# Side-chain replacements in a nanobody against a SWIM-type domain-containing protein

Target sequence: MVKLKVSSQVRRKGYTIFKSNGVKIALETNERIHFNVKGENEEHFVIFDKKRKKFSCDCQFFALHEKPCSHIYAAYLFLKSSKRL

Starting nanobody (VHH) sequence: QVQLQESGGGLVQAGGSLRLSCAASGGTSSIKVMAWFRQAPGKAREFAAGIDWDGGETDYEDSVKGRFTISRDNAKNTMYLQMNSLKPEDTAVYYCAAFVFDDDSGEIVFIFKVYWGKGTQVTVSS

Predicted complex (target, then binder):
């Protein structure tokens, strides 16, 4: 999965988080990367499954819609910029 | 649901050691990662150490590397944090967290939940 399709709002918010250095790796294993993603007023966990190329987040948007949120998009940009995709 | 019970906190002088334990019970078969977070007075709760429950890979926040060692006993569903060379800045409430993968229904996403313990106080006096 080379690109995530997200709304313009999710893209803008995710880009802002990434550029403000809001994405940090907390734990990396052979199978997964666990991120702490710091948004405006909250910090959320994002997990990337390396083998399946899948993301998850503990935020309310993700819980309600099961679609990539701005936190996931920020982690995706981090992965692209560090050539881990 | 997963229940987590921390133990081993207390008061210790700088340079001393403590060993924390976190026992997991309930629906533990889906635990993929366990971790210690800590919250110092007036600060946000932050990652300290984590361990992959299947493969045993570990990672640490920079300020604790070389002083803290996370380990596990899968037979007891228990995670440990050995804390050596303790400093006053290590004073915090230490929380056990379990990352549980619950559902895998999407093509590009999956679901996980985080369960938290109640925390155990560690106080390092100078």
């Amino acid at each position: 999965m080379v690109k995530l399709k997200v709304s313009s709002q999710v893209r803008r918010k995710g880009y802002t988080i990434f550029k403000s250095n809001g994405v940090k790796i907390a734990l990396e294993t052979n199978e997964r990367i666990h991120f702490n993603v710091k948004g405006e007023n909250e910090e959320h966990f994002v997990i990337f499954d390396k083998k399946r190329k899948k993301f998850s987040c503990d935020c309310q948007f993700f819980a309600l819609h099961e679609k990539p949120c701005s936190h996931i998009y920020a982690a995706y940009l981090f992965l692209k910029s560090s050539k881990r995709l | 649901q997963v229940q987590l019970q921390e133990s081993g906190g207390g008061l210790v002088q700088a340079g001393g050691s403590l060993r924390l334990s976190c026992a997991a019970s309930g629906g533990t078969s889906s635990i993929k990662v366990m971790a210690w977070f800590r919250q110092a007075p007036g600060k946000a709760r932050e990652f300290a150490a984590g361990i992959d429950w299947d493969g045993g890979e570990t990672d640490y926040e920079d300020s604790v590397k070389g002083r803290f060692t996370i380990s596990r006993d899968n037979a007891k569903n228990t995670m440990y944090l050995q804390m050596n060379s303790l400093k006053p800045e290590d004073t915090a409430v230490y929380y056990c967290a379990a990352f549980v993968f619950d559902d895998d229904s999407g093509e590009i996403v999956f679901i996980f939940k985080v369960y938290w313990g109640k925390g155990t106080q560690v106080t390092v006096s100078s």

The site on the SWIM-type domain-containing protein consists mostly of strands. Target L27, F45, I47 and F55, with F62 from a helix, offer nonpolar surface, while target R32, R52 and K54 supply positive charge. The nanobody engages it through its CDRs and aromatic framework residues. Numbering is sequential along each chain and follows no antibody scheme.

All structures and outcomes here are computed, and none comes from measurement. Each candidate is built on and compared with the parent, the best design so far. Residues belong to the binder unless assigned to the target.

## I51L, D52L and F110D

With I51L and D52L in CDR2 and F110D in CDR3, predicted binding is greatly reduced, and no reliable complex emerges. In the parent, D52 forms a salt bridge with target R32, and F110 lies against target I47, K54, F55 and S56. Losing the charge pair or putting a carboxylate in the ring's place could each be costly.

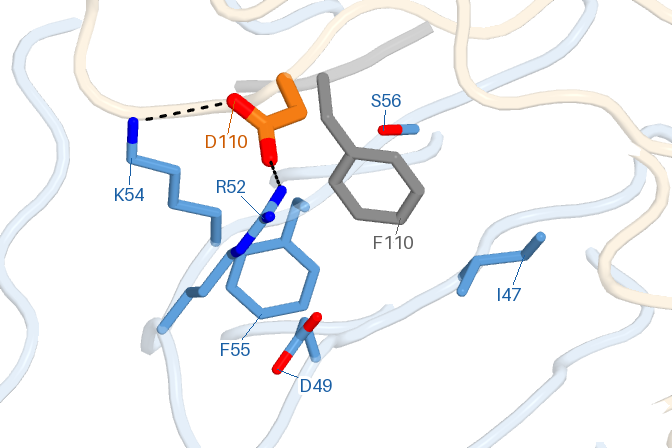
F110D is shown with target I47, D49, R52, K54, F55 and S56, with the old side chain gray, the new one orange and target residues blue. Each close-up shows one of several predicted models, with close polar atoms joined by dashes; the text goes by what most predictions agree on, which may be fewer bonds.

## G106Q, V109M and F110I

The CDR3 replacements G106Q, V109M and F110I reduce predicted binding. The nanobody shifts, position 106 loses its backbone hydrogen bond to target K54, and M109 meets target F55 instead of F62 and P68. I110 only grazes the surface and loses the backbone pairing with target F55, suggesting a less well anchored loop.

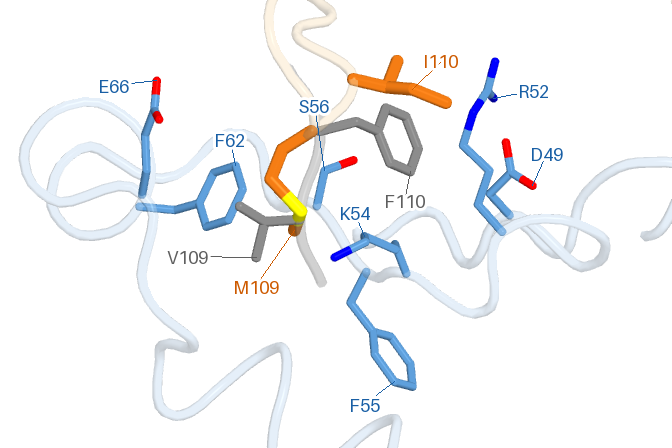
F110I and V109M are shown with target K54, F55, S56 and F62.

## V33I

V33I alone, in CDR1, sharply reduces predicted binding. V33 rests against target L27 and H34, whereas the isoleucine candidate cannot be placed with confidence. The longer branched side chain may fit poorly in this arrangement, but no dependable contacts are available to confirm that.

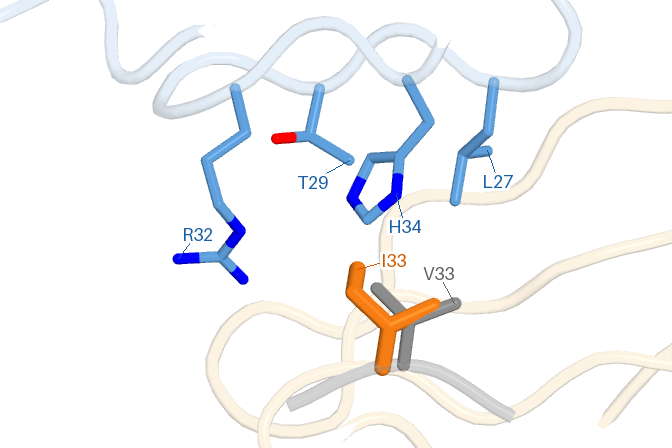
V33I is shown beside target L27, T29, R32 and H34.

## D59G

Predicted binding is improved by D59G in CDR2. Aspartate leans on target L27, while glycine only brushes target A26 and L27. Framework F47 gains contact with target N36, and E57 loses its hydrogen bonds to target N30. Removing the side chain may let the framework settle closer, although these mixed changes do not clearly explain the gain. This candidate becomes the parent.

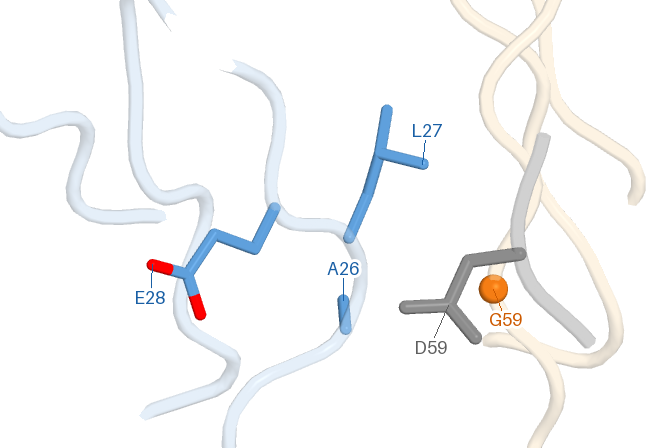
D59G is shown with target A26, L27 and E28.

## G59K, G106V and I111V

Combining G59K in CDR2 with G106V and I111V in CDR3 greatly reduces predicted binding and leaves the binding mode undefined. Valine could restrict the backbone geometry that lets G106 hydrogen-bond to target K54. Shortening I111 against target F62 and E66, or adding a long lysine near target L27, could also contribute.

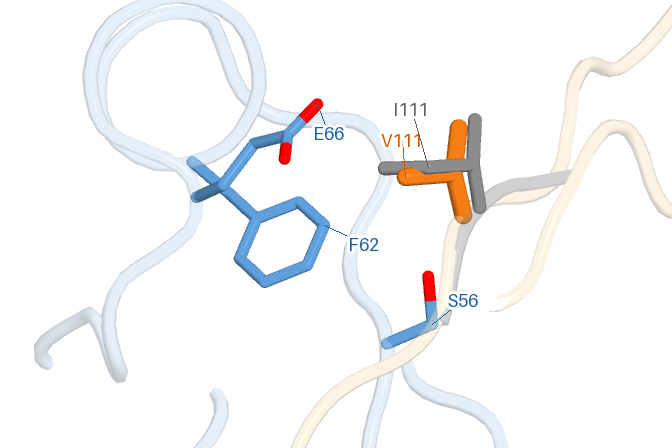
I111V is shown with target S56, F62 and E66.

## T58R, G59A and D104H

For T58R and G59A in CDR2 with D104H in CDR3, predicted binding is strongly reduced. A59 contacts target L27, but neither R58 nor H104 engages the target consistently. The D104 salt bridges to target R52 and K54 disappear, as does the F47 contact with target N36. These uncompensated losses may explain the decline.

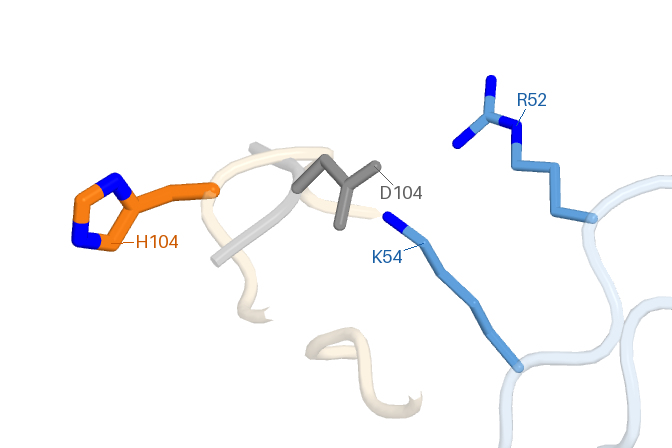
D104H is shown beside target R52 and K54.

## V109F

V109F in CDR3 leaves predicted binding essentially unchanged. Valine contacts target F62 and P68, whereas the ring merely skims target D49, and I108 and F110 lose their backbone pairing with target F55. The contacts do not explain why this costs so little. The parent still carries only D59G.

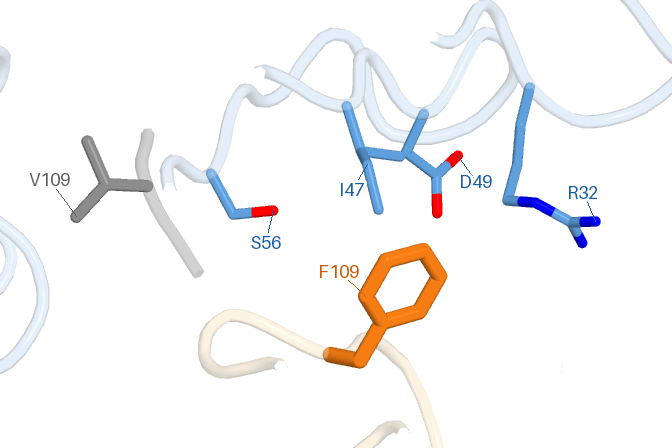
V109F is shown with target R32, I47, D49 and S56, with the old binder laid onto the new pose.

## V33A, F101I and V109F

Together, V33A in CDR1 and F101I and V109F in CDR3 improve predicted binding. F109 now nestles among target F55, F62, E66, K67, P68 and I72, a largely nonpolar patch suited to an aromatic ring. A33 touches the target only lightly, I101 gives up the contacts with target R32 and I47, and the K32 backbone gains a hydrogen bond to target R32. D104, however, approaches the like-charged target D49.

Because V109F alone is neutral, the gain appears to need one or both smaller side chains, perhaps to let the ring seat differently. All three replacements are carried forward.

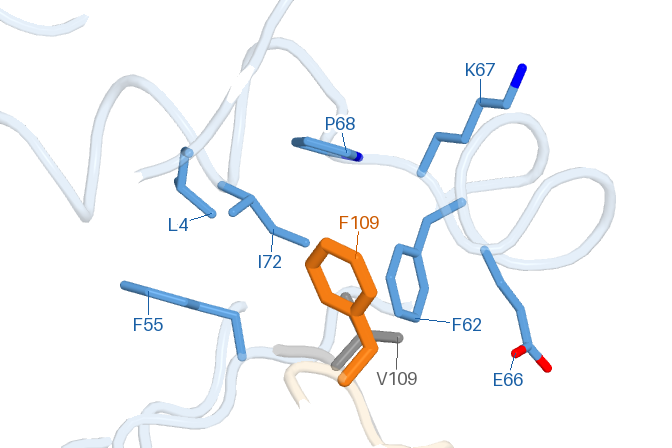
V109F is shown among target F55, F62, E66, K67, P68 and I72.

## F112L

With F112L in CDR3, predicted binding is reduced. Phenylalanine spans target F45, I47, S56, C57 and D58. Leucine retains target F45, I47 and D58 and makes a backbone hydrogen bond to target S56, but no longer reaches target C57, while I111 leaves target F62. A broad ring probably covers this strand surface better.

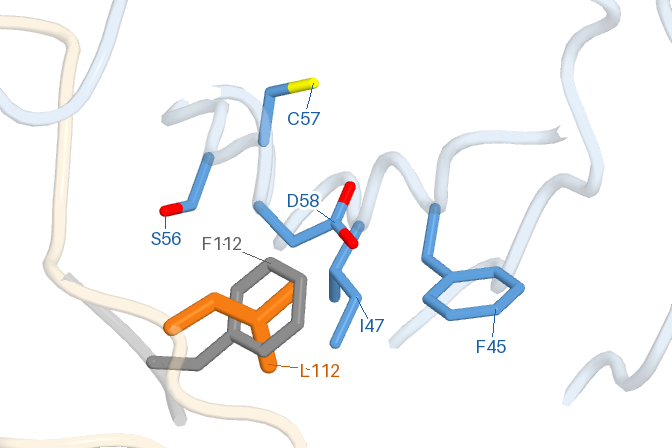
F112L is shown with target F45, I47, S56, C57 and D58.

## A33V, G59D and E107Y

The reversions A33V and G59D, joined by E107Y in CDR3, greatly reduce predicted binding. No trustworthy complex results. All three parent residues make only glancing contact, so their interactions offer little explanation. Valine might crowd the arrangement adopted with A33, but its effect is not isolated.

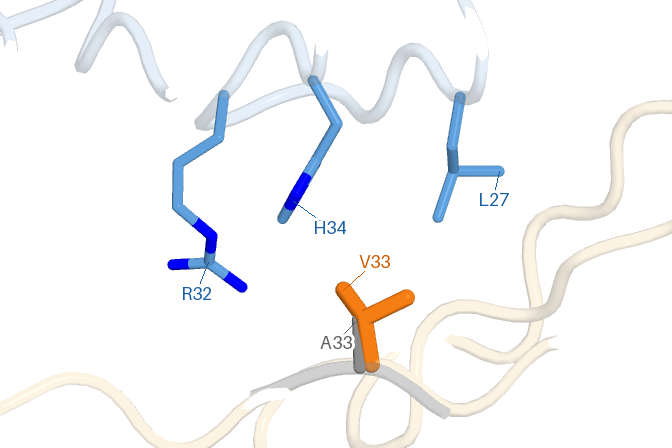
A33V is shown beside target L27, R32 and H34.

## G59D, D104S and I108S

When G59D accompanies D104S and I108S in CDR3, predicted binding is improved. D59 rests on target L27 and hydrogen-bonds to the backbone of target E28. E57 gains a hydrogen bond to target N30, and I101 meets target R32 and I47.

S104 gives up the salt bridges to target R52 and K54 but also removes the negative charge near target D49. Positions 108 and 110 lose their backbone pairing with target F55. Relieved repulsion and better CDR2 contacts plausibly outweigh these losses. This candidate becomes the parent, restoring the original D59.

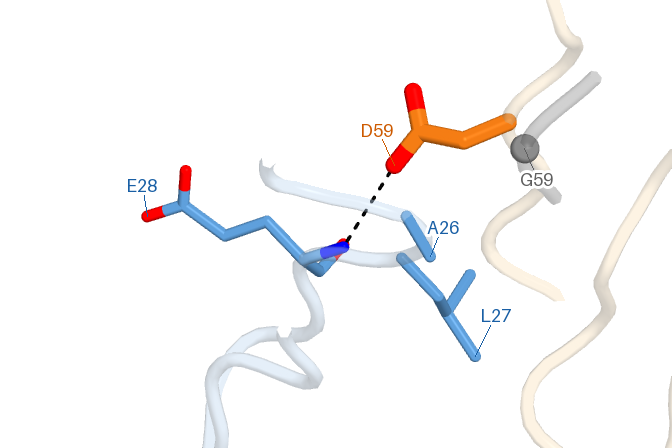
G59D is shown with target A26, L27 and E28.

## I51Y, D103H and F109Y

Predicted binding is about the same after I51Y in CDR2 and D103H and F109Y in CDR3. Position 51 remains peripheral, H103 lies against target R52 in place of a salt bridge, and Y109 keeps target E66 but loses target F62. Added contact between E57 and target N30 may compensate. The parent is retained.

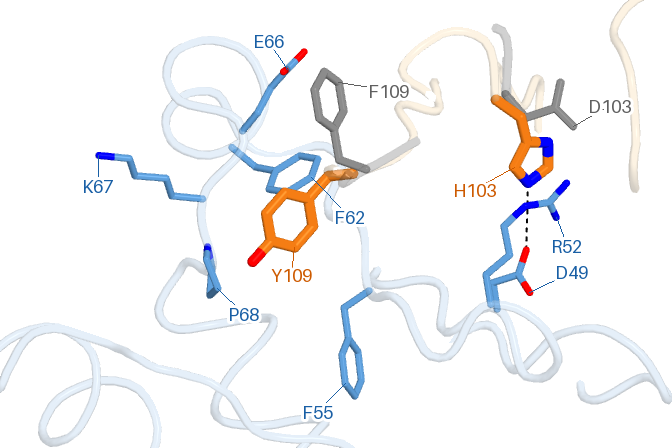
F109Y and D103H are shown with target R52, F55, F62 and E66.

## A33R, I101V and F112I

A33R in CDR1 with I101V and F112I in CDR3 severely reduces predicted binding, and the nanobody's placement becomes uncertain. Arginine would bring positive charge near target R32, while the other replacements shrink side chains that cover target I47. A penalty for losing the ring at 112 would agree with F112L.

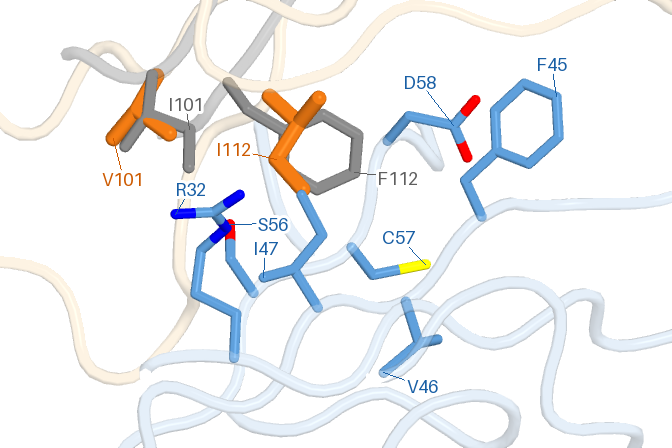
F112I and I101V are shown with target R32, F45, I47, S56, C57 and D58, with the candidate laid onto the parent's pose.

## D52E, D103R and E107P

The candidate carrying D52E in CDR2 and D103R and E107P in CDR3 shows greatly reduced predicted binding, with no dependable complex. Glutamate keeps its charge but may misalign the salt bridge with target R32. R103 would face target R52 with a like charge, and proline could distort the loop. These possibilities cannot be separated.

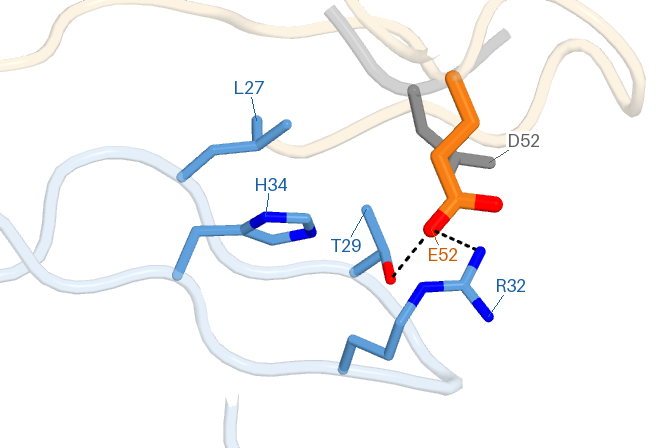
D52E is shown with target L27, T29, R32 and H34.

## A33W, E57Q and F112Y

A33W, E57Q and F112Y, one in each CDR, leave predicted binding roughly unchanged. The nanobody docks differently: W33 lies against target R32 and I47, and Q57 moves from target T29 and N30 to target E31. Y112 leaves target F45, hydrogen-bonds to target D49 and pairs with the backbone of target F55. Bulk at 33 thus seems tolerable in another binding mode. These replacements are not kept.

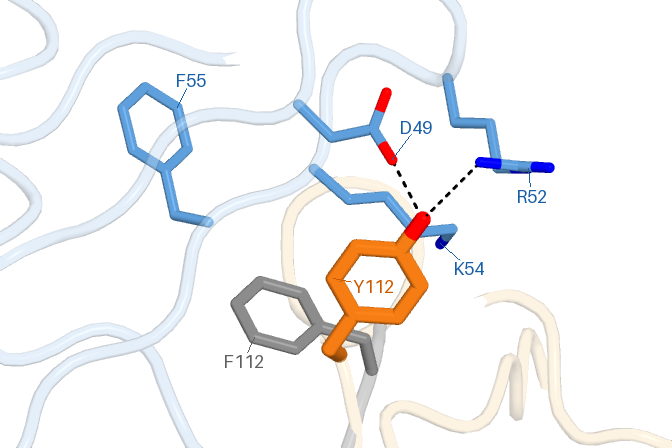
F112Y is shown with target D49, R52, K54 and F55, with the old binder laid onto the new pose.

## F99Y, S108P and F109L

Predicted binding is greatly reduced by the CDR3 replacements F99Y, S108P and F109L. In a shifted complex, Y99 trades target H34 for target I47, and L109 leaves target F62 and E66 for target L4 and F55. P108 remains marginal, while F110 loses target I47 and D49. The combination appears to unseat the loop's aromatic contacts.

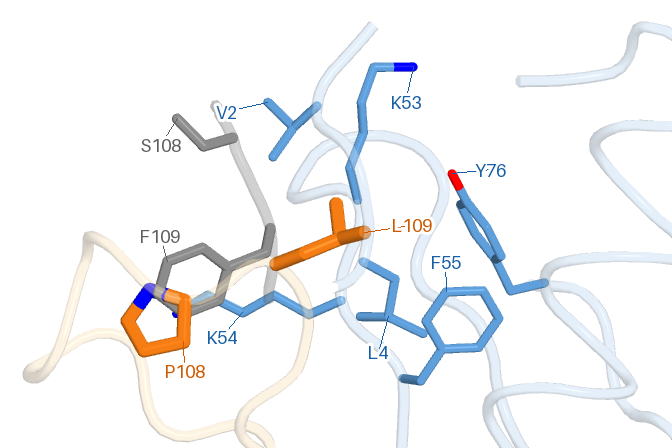
F109L and S108P are shown with target L4, K54 and F55, with the old binder laid onto the new pose.

## The design carrying V33A, F101I, D104S, I108S and V109F

The best design overall is the candidate produced by G59D, D104S and I108S. It differs from the start by V33A, F101I, D104S, I108S and V109F, and its predicted binding is greatly improved, with a confidently modelled interface.

Final sequence: QVQLQESGGGLVQAGGSLRLSCAASGGTSSIKAMAWFRQAPGKAREFAAGIDWDGGETDYEDSVKGRFTISRDNAKNTMYLQMNSLKPEDTAVYYCAAFVIDDSSGESFFIFKVYWGKGTQVTVSS

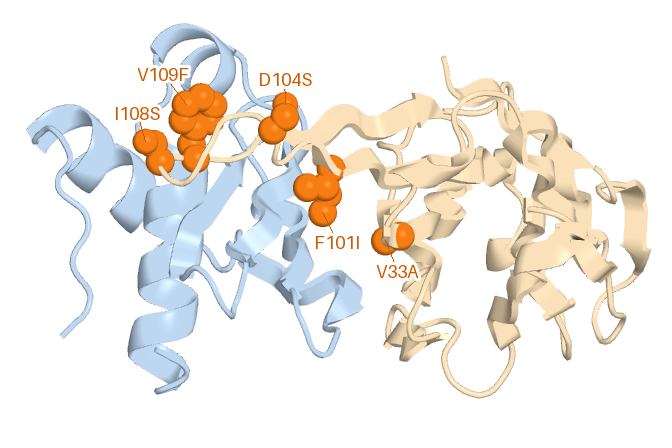
The whole final complex is shown with the target pale blue, the binder pale orange and side chains that differ from the start as orange spheres.

## What the target wants from a binder

The predictions favor an aromatic CDR3, with F109 against target F62 and E66, F110 across target I47 and the K54 to S56 stretch, and F112 spanning target F45, I47 and C57. F37, F99, V114 and W116 complete the nonpolar cover of target F45. The case for a ring is clearest at 112, where leucine alone reduces predicted binding.

Around this core, the favored design has acidic residues: D52 pairs with target R32, D103 with target R52, and E57 and D59 hydrogen-bond to target N30 and E28, respectively. Position 59 depends on context, since glycine is preferred in the starting background. Alanine at 33, isoleucine at 101 and serines at 104 and 108 are supported only in combination.

The predictions disfavor isoleucine at 33 and aliphatic residues at 112. Less directly, they argue against removing the rings at 109 and 110, disturbing D52, or placing like charges beside target R32, D49 or R52.